Q: The target is an antitoxin Xre/MbcA/ParS-like toxin-binding domain-containing protein from Sphingomonadales, and the binder is a nanobody.

Target sequence: MSIHYFRSFHDPEELVSHPQLEPEVKRAILASWASDAFTVRSQPTLRKPPELSQPVPVQNVLDALKKLDPICRQ

Starting design: AVQLQASGGGFVQPGGSLRLSCAASGFLGYLQVMGWFRQAPGKEREFVSAIRLEEGDTYYADSVKGRFTISRDNSKNTVYLQMNSLRAEDTATYYCAASILYGARREEDYHYWGQGTQVTVSS

Predicted starting complex, target first:
Amino acid sequence: MSIHYFRSFHDPEELVSHPQLEPEVKRAILASWASDAFTVRSQPTLRKPPELSQPVPVQNVLDALKKLDPICRQ
Amino acid sequence: AVQLQASGGGFVQPGGSLRLSCAASGFLGYLQVMGWFRQAPGKEREFVSAIRLEEGDTYYADSVKGRFTISRDNSKNTVYLQMNSLRAEDTATYYCAASILYGARREEDYHYWGQGTQVTVSS
């Protein structure tokens, strides 16, 4: 299958460091990934949203959001 | 960045048909969903239809089911909205939108927006 639009991310850091995605888009995605809707039932500290290729700790998602905070930056 | 170019609006009599097009360009590699919203004067913008770009799954607001059909041409990075059996209530500005969220449904889930194309249904 040749799907040129559709890619997944390996981890939140790949998203944070992406050179072509806008910061506000990155923040919206990370907020979605932290949602309880994507909690792994057997491991409640993990999130597995469809856009990630593997489960990740929710804290990694929250830490990524902090890295994108543009407040106080000049 | 993603640019969306909507076209195909116009004037049509009730019962008529129009086909809207939305061409996407720019950095498209993470887009998951494209769709259409509409806004009539004095009303809030409302969801019309969406398509998942990989799977081809389609979604419709209840008010347009059976009359509107969304489709995609992967080779042209373009999404279409075929609008049949048009009614006065369909009069609105139609906006193409795109998201990298798999479950995009609400207006706030869409990150990229076109300029809109006017559809007017009048006898």

How does the starting design sit on the target?

A: All structures here are modelled, and every effect on binding is a computed judgment, not a measurement. Numbering is sequential along each chain, with no antibody scheme.

In the binder's CDR1, Phe27 lies against target His18, Gln20 and Leu21, Gly29 makes a backbone-to-backbone hydrogen bond with target Arg7, and Tyr30 rests on target Arg7, Phe9 and His18. Binder Gln32 and, in CDR2, Glu54 meet target Phe6.

CDR3 covers a helical stretch, with Ile100 on target Ile29, Leu101 on target Ile29 and Ser32, and His111 and Tyr112 on target Val25. Tyr112 also hydrogen-bonds to target Glu22. Binder Tyr102 sits against target Pro50 and has a backbone hydrogen bond to target Glu51.

Q: Does the binder's His111Tyr variant lose affinity for the target?

A: Yes, predicted affinity falls, so the start remains the incumbent, meaning the best design so far. His111 rests against target Val25, whereas the tyrosine variant has no reliable bound pose. The larger ring may fit poorly beside the helix.

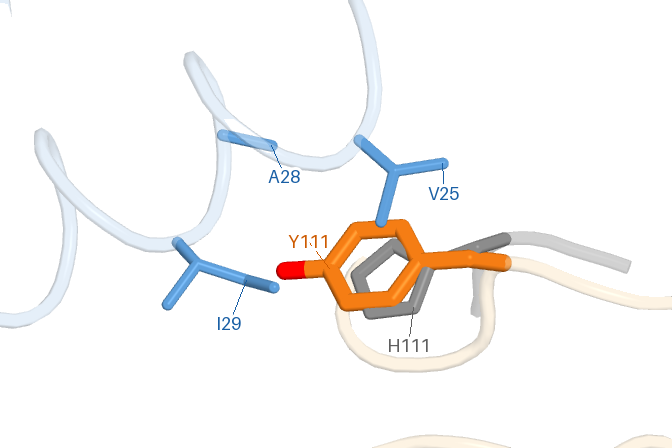
His111Tyr near target Val25, Ala28 and Ile29, with the old side chain gray, the new one orange and target residues blue. In every panel, a dashed line is a polar contact in that particular model; the text follows the consensus of the predictions, so the two can differ.

Q: True or false: Tyr30Pro with Leu31Phe would outperform the incumbent.

A: False, it is predicted to underperform. Tyr30 covers target Arg7, Phe9 and His18, while Leu31 only grazes target Phe6. The variant cannot be placed with confidence. Proline removes a broad aromatic surface and constrains the backbone, a plausible cost, though the two edits cannot be separated.

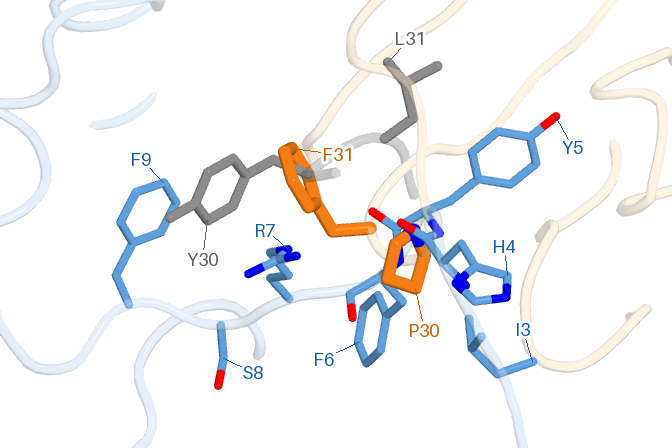
Tyr30Pro and Leu31Phe, overlaid on the earlier pose beside target residues Ile3 through Phe9.

Q: How should Gly103Tyr rank against the incumbent?

A: Above it in predicted binding, and it becomes the incumbent. Gly103 in CDR3 hardly reaches target Glu51, but tyrosine lays a ring against target Phe38 and Pro50. The gain probably comes from covering nonpolar surface that glycine leaves open.

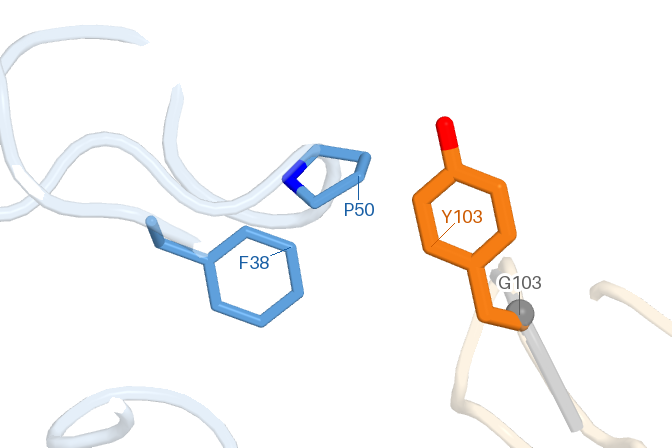
Gly103Tyr with target Phe38 and Pro50.

Q: Is Leu53Phe tolerated without loss of affinity?

A: No, computed affinity drops, and leucine stays. In the incumbent, Leu53 in CDR2 leans on target Phe6, while phenylalanine finds no lasting contact. Binder Gln32 picks up target Phe6, but the backbone bond from binder Gly29 to target Arg7 disappears. The edit seems to disturb how the neighboring CDR1 sits.

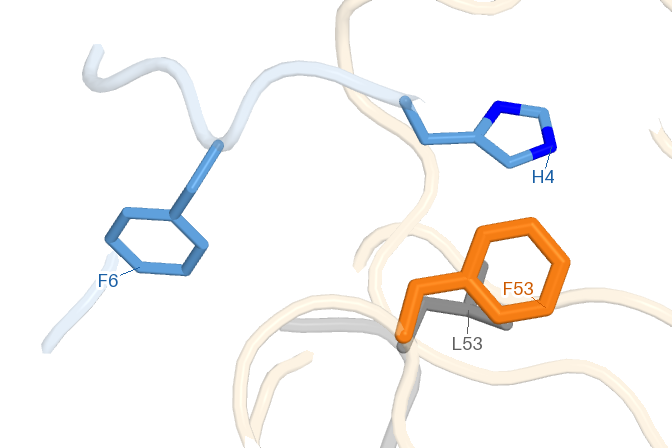
Leu53Phe with target His4 and Phe6.

Q: With Phe27Gln, Leu31Tyr and Glu54Ile swapped in, does the binder hold on any differently?

A: Yes, it is predicted to lose much of its hold, and the edits are dropped. Beforehand, Phe27 lies across target His18, Gln20 and Leu21, Glu54 meets target Phe6, and Leu31 brushes that same ring. Afterward, no dependable pose emerges. Trading the ring at 27 for a polar amide could be costly, but any of the three may contribute.

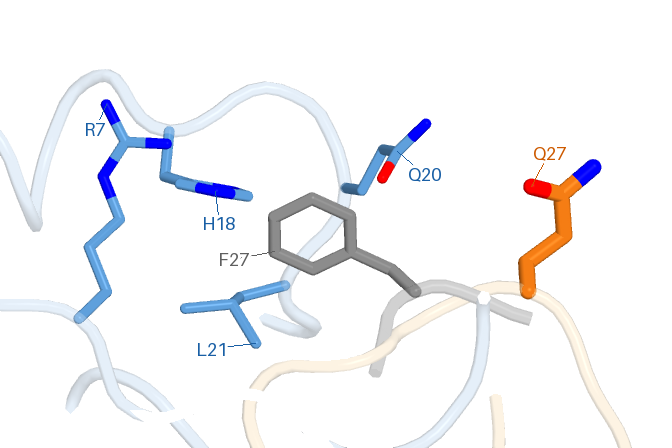
Phe27Gln with target Arg7, His18, Gln20 and Leu21.

Q: Does combining Ile100Leu, Tyr103Phe and Tyr112Phe cost affinity?

A: No, predicted affinity rises, and all three enter the incumbent. Leu100 keeps isoleucine's contacts with target Leu21 and Ile29. Phe103 stays on target Phe38 and Pro50, so that packing needs no hydroxyl. Phe112 gives up the hydrogen bond to target Glu22 and the packing against Glu22 and Val25, and merely skims target Leu21. Binder Ala1 trades its backbone bond with target Gln20 for packing. These contacts do not explain the gain, and no single edit can take the credit.

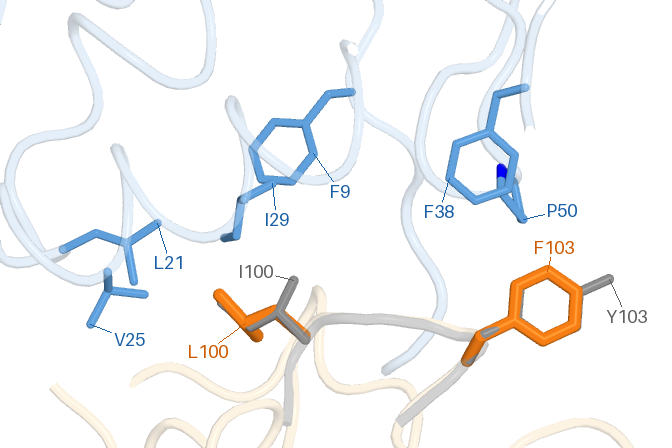
Ile100Leu and Tyr103Phe with target Leu21, Ile29, Phe38 and Pro50.

Q: True or false: Leu101Trp would bind better than the incumbent.

A: False, it is expected to bind far worse. Leu101 fits against Ile29 and Ser32 of the target helix, and with tryptophan the binder's placement becomes uncertain. The site may be too closely matched to leucine to accept a bulky double ring.

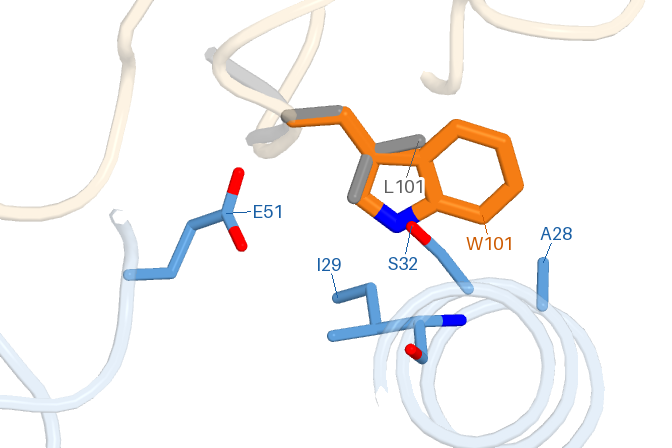
Leu101Trp, overlaid on the earlier pose with target Ala28, Ile29, Ser32 and Glu51.

Q: Where does the variant with Leu31Ile, Leu53Pro and Tyr102Phe rank?

A: Below the incumbent in modelled binding. Binder position 31 shifts its faint contact from target Phe6 to His4, and Pro53 loses leucine's packing against target Phe6. Phe102 preserves both the contact with target Pro50 and the backbone bond to target Glu51, while binder Glu54 gains target Tyr5. The loss at 53 is a reasonable suspect, given Leu53Phe, but this trial does not isolate it.

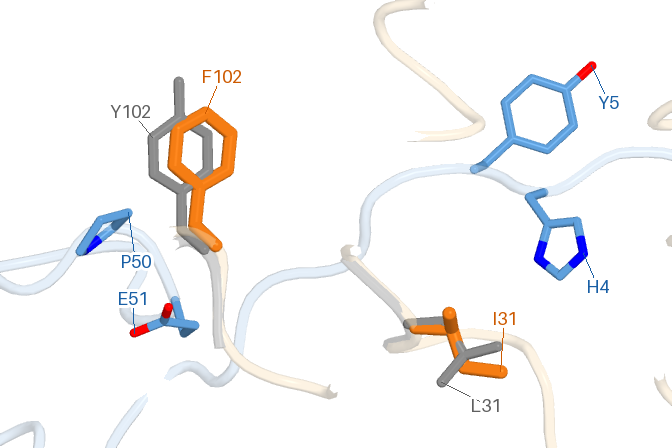
Tyr102Phe and Leu31Ile with target His4, Tyr5, Pro50 and Glu51.

Q: Is Leu101Asp tolerated?

A: No, the predicted loss is large. Leucine's fit against target Ile29 and Ser32 gives way to a complex with no trustworthy arrangement. Burying a carboxylate beside isoleucine is generally costly. Together with the tryptophan result, this suggests that position 101 needs both nonpolar character and moderate size.

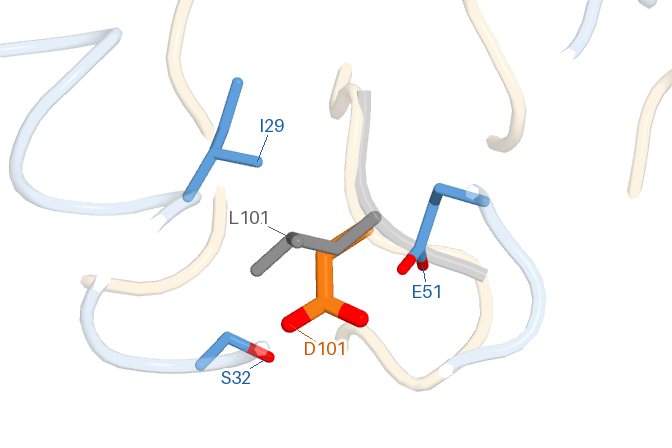
Leu101Asp, overlaid on the earlier pose with target Ile29, Ser32 and Glu51.

Q: Does Phe112Ser change the binder's hold?

A: Yes, the modelled hold weakens, so the incumbent stands. Phe112 has only a light touch on target Leu21, but serine makes no consistent contact at all, and binder Ala1 comes off target Gln20. Even a loosely engaged ring may help support this edge of the interface.

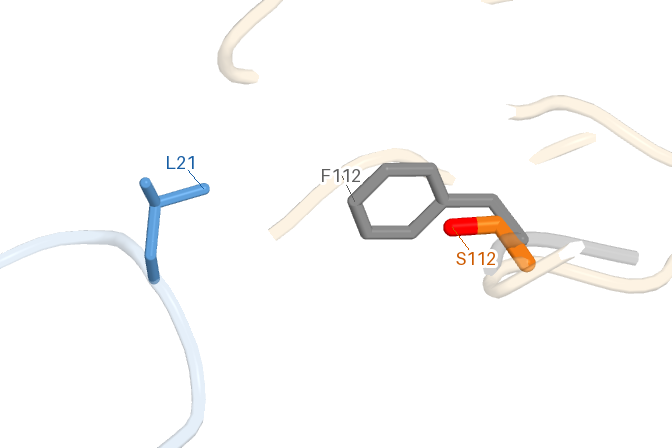
Phe112Ser with target Leu21.

Q: Does Glu54Arg with Phe112Tyr lose affinity?

A: No, it gains predicted affinity and becomes the incumbent. Arg54 lies against target Phe6, as glutamate does. Tyr112 recovers its hydrogen bond to target Glu22 and its packing against Glu22 and Val25, and binder Ala1 returns from packing to a backbone bond with target Gln20. A hydroxyl suits a carboxylate partner, and arginine can pair well with an aromatic ring, so either edit or both could be helping.

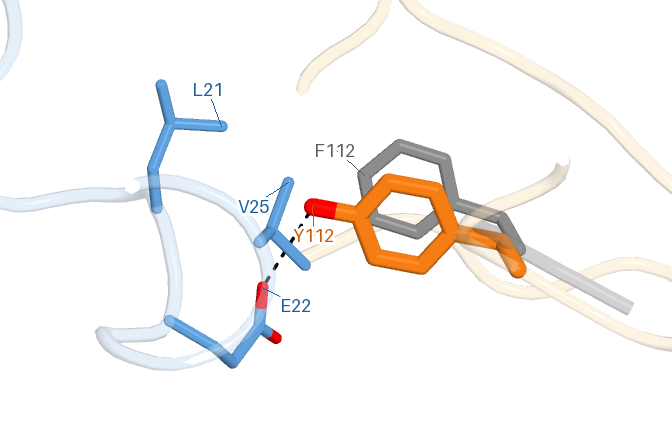
Phe112Tyr with target Leu21, Glu22 and Val25.

Q: True or false: Leu31Val, Tyr102Trp and His111Ile together would outperform the incumbent.

A: False, they are predicted to underperform by a wide margin. In the incumbent, Leu31 grazes target Phe6, Tyr102 engages target Pro50 and Glu51, and His111 meets target Val25. The variant has no convincing pose. Reshaping two CDR3 contacts at once may be too disruptive, though the responsible edit is unknown.

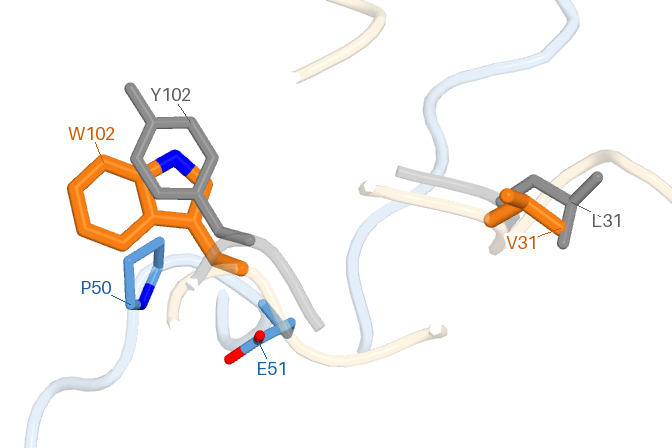
Tyr102Trp and Leu31Val with target Pro50 and Glu51.

Q: How should Tyr30Asp be ranked?

A: Far below the incumbent in computed binding. Tyr30 spreads over target Arg7, Phe9 and His18, and in this incumbent it also hydrogen-bonds to target Glu14. With aspartate, the binding geometry is unresolved. A short acid probably cannot span that patch, and target Glu14 may repel it.

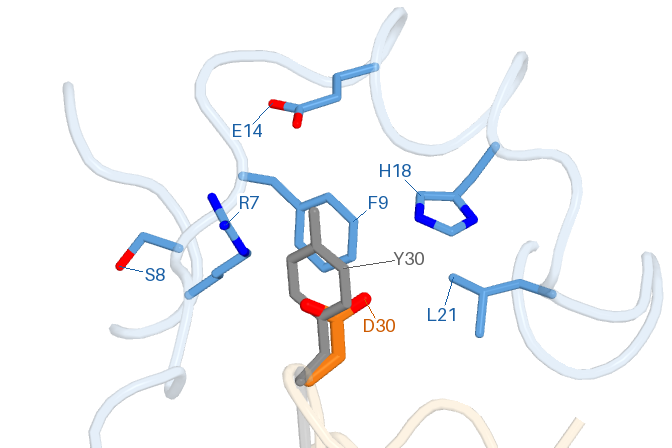
Tyr30Asp, overlaid on the earlier pose with target Arg7, Phe9, Glu14 and His18.

Q: Can the binder take Tyr30Phe with Glu55Gly and keep its affinity?

A: No, affinity is predicted to fall. Phe30 keeps target Arg7 and Phe9 and adds Ser8, but loses target His18 and the bond to Glu14. Binder position 55 has no stable contact either way, and binder Gln32 replaces Leu53 against target Phe6. The missing hydroxyl may matter, although glycine could also loosen CDR2.

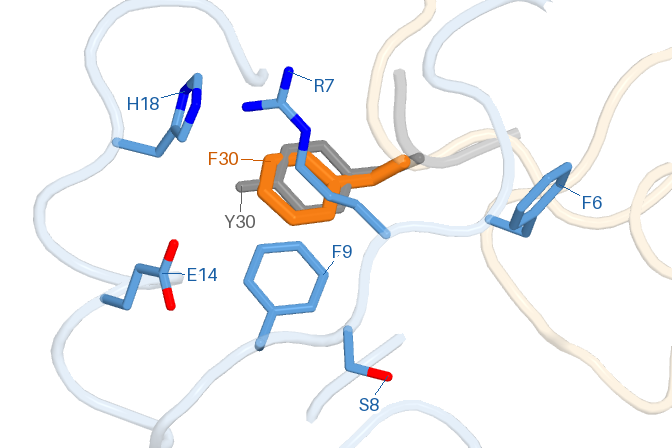
Tyr30Phe with target Arg7, Ser8, Phe9, Glu14 and His18.

Q: If Leu31Tyr, Leu100Asp and Tyr102Thr go in, does the hold change?

A: Yes, it is expected to be much weaker. The edits replace Leu31's slight touch on target Phe6, Leu100's packing against target Leu21 and Ile29, and the Tyr102 ring beside target Pro50 and Glu51. The variant cannot be reliably positioned. A charge facing nonpolar residues and a lost ring are both plausible causes.

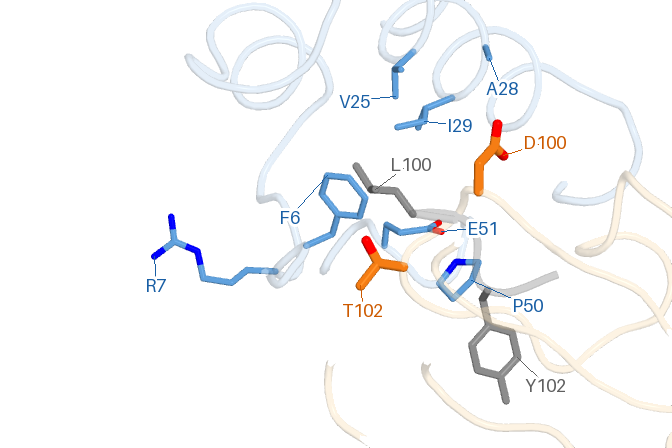
Leu100Asp and Tyr102Thr with target Val25, Ile29, Pro50 and Glu51.

Q: Does Gly29Val with His111Leu lose affinity?

A: Yes, predicted affinity drops sharply. Yet Val29 retains the backbone bond to target Arg7 and adds packing against target Met1, Tyr5 and Arg7, while Leu111 meets target Val25 as histidine does. The contacts do not account for the loss. Touching more of the target is no guarantee of a better design.

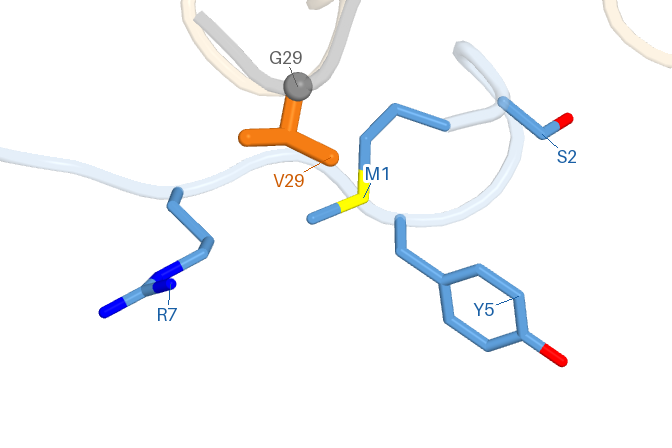
Gly29Val with target Met1, Ser2, Tyr5 and Arg7.

Q: True or false: Tyr30Arg would beat the incumbent.

A: False, its computed binding is far worse. Tyrosine packs against target Arg7, Phe9 and His18 and bonds to Glu14, whereas the arginine variant settles into no clear pose. Arginine might in principle pair with target Glu14, but it would bring positive charge near target Arg7. With both charges faring badly, the site appears to favor tyrosine's shape and neutral polar tip.

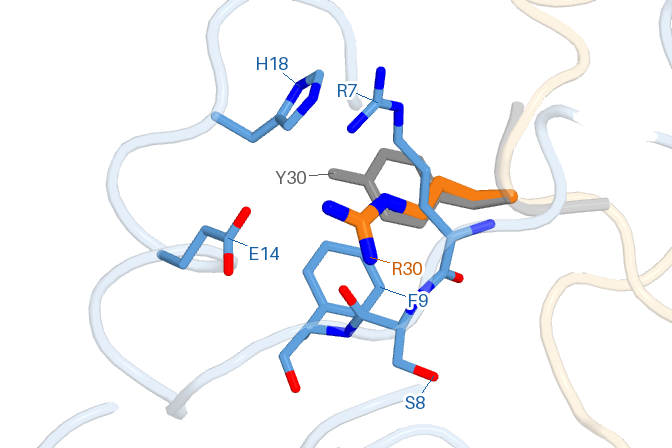
Tyr30Arg, overlaid on the earlier pose with target Arg7, Phe9, Glu14 and His18.

Q: Where does the combination of Gly29Trp, Tyr30Trp and Tyr112Lys rank?

A: Far below the incumbent, by prediction. Binder Gly29, Tyr30 and Tyr112 hydrogen-bond to target Arg7, Glu14 and Glu22 respectively, and both tyrosines add packing. The variant's pose is too uncertain to assign contacts. Adjacent tryptophans may crowd CDR1, and lysine removes the ring beside target Val25, but their effects cannot be told apart.

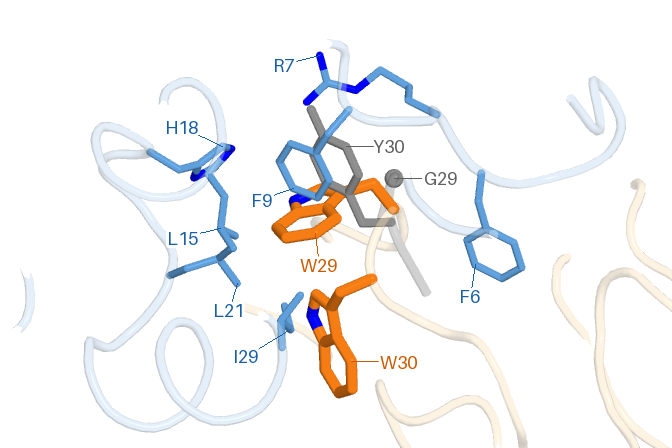
Tyr30Trp and Gly29Trp with target Phe6, Arg7, Phe9 and His18.

Q: Is Arg54Phe tolerated without loss of affinity?

A: No, modelled affinity declines, and arginine stays. Arg54 rests on target Phe6, while phenylalanine lies against target His4 and Tyr5 instead, and binder Leu53 also loses Phe6. The new packing apparently fails to make up for CDR2 leaving that ring.

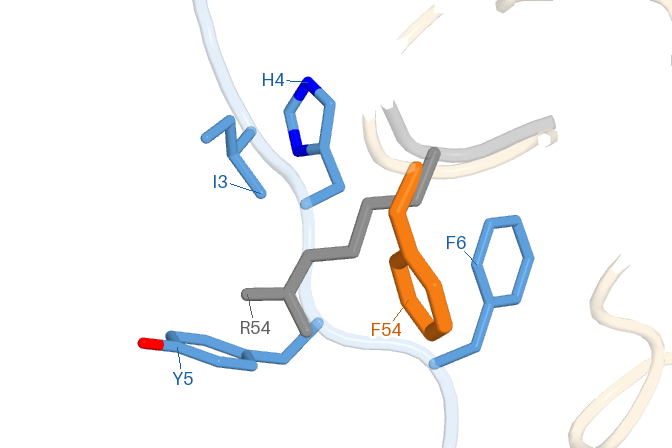
Arg54Phe with target Ile3, His4, Tyr5 and Phe6.

Q: Which design is best overall?

A: It is the incumbent carrying Glu54Arg, Ile100Leu and Gly103Phe relative to the start, with tyrosine back at 112. It is predicted to bind far better than the starting design, and its modelled interface is moderately confident.

Final design: AVQLQASGGGFVQPGGSLRLSCAASGFLGYLQVMGWFRQAPGKEREFVSAIRLREGDTYYADSVKGRFTISRDNSKNTVYLQMNSLRAEDTATYYCAASLLYFARREEDYHYWGQGTQVTVSS

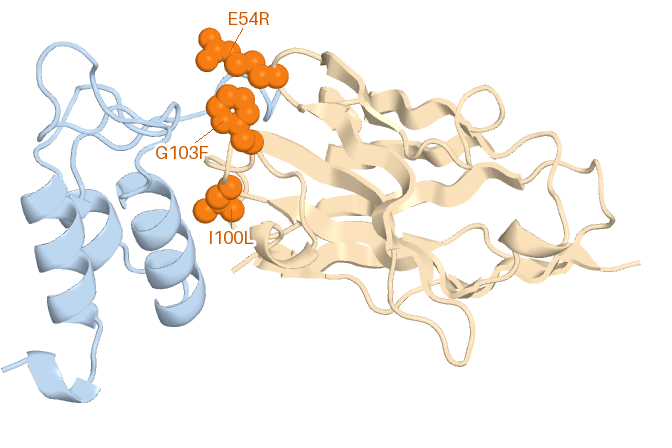
The whole final complex, with the target pale blue, the binder pale orange and the side chains that differ from the start as orange spheres.

Q: What does this target want from a binder?

A: In CDR3, the predictions favor medium-sized nonpolar side chains against the helix, with Leu100 on target Leu21 and Ile29, and Leu101 on target Ile29 and Ser32. They favor an aromatic ring at 103 over target Phe38 and Pro50, the one gain traced to a single edit. The preferred design also keeps Tyr102 on target Pro50, His111 on target Val25, and Tyr112 bonded to target Glu22.

In CDR1, they favor Tyr30, with its ring on target Arg7, Phe9 and His18 and a hydrogen bond to target Glu14. Binder Phe27, by target His18 and Gln20, and Gly29, bonded to target Arg7, also look worth keeping, though that evidence comes from combined edits. In CDR2, they favor Leu53 and Arg54 against target Phe6. The framework adds Ala1 at target Gln20 and Asn74 at target Met1 and Ile3.

The predictions argue against charge at binder position 30, an acid or a bulky ring at 101, phenylalanine at 53 or 54, tyrosine at 111, and serine at 112. Added bulk is favored where it covers open nonpolar surface, as at 103, and tends to be disfavored where it replaces a side chain that already fits.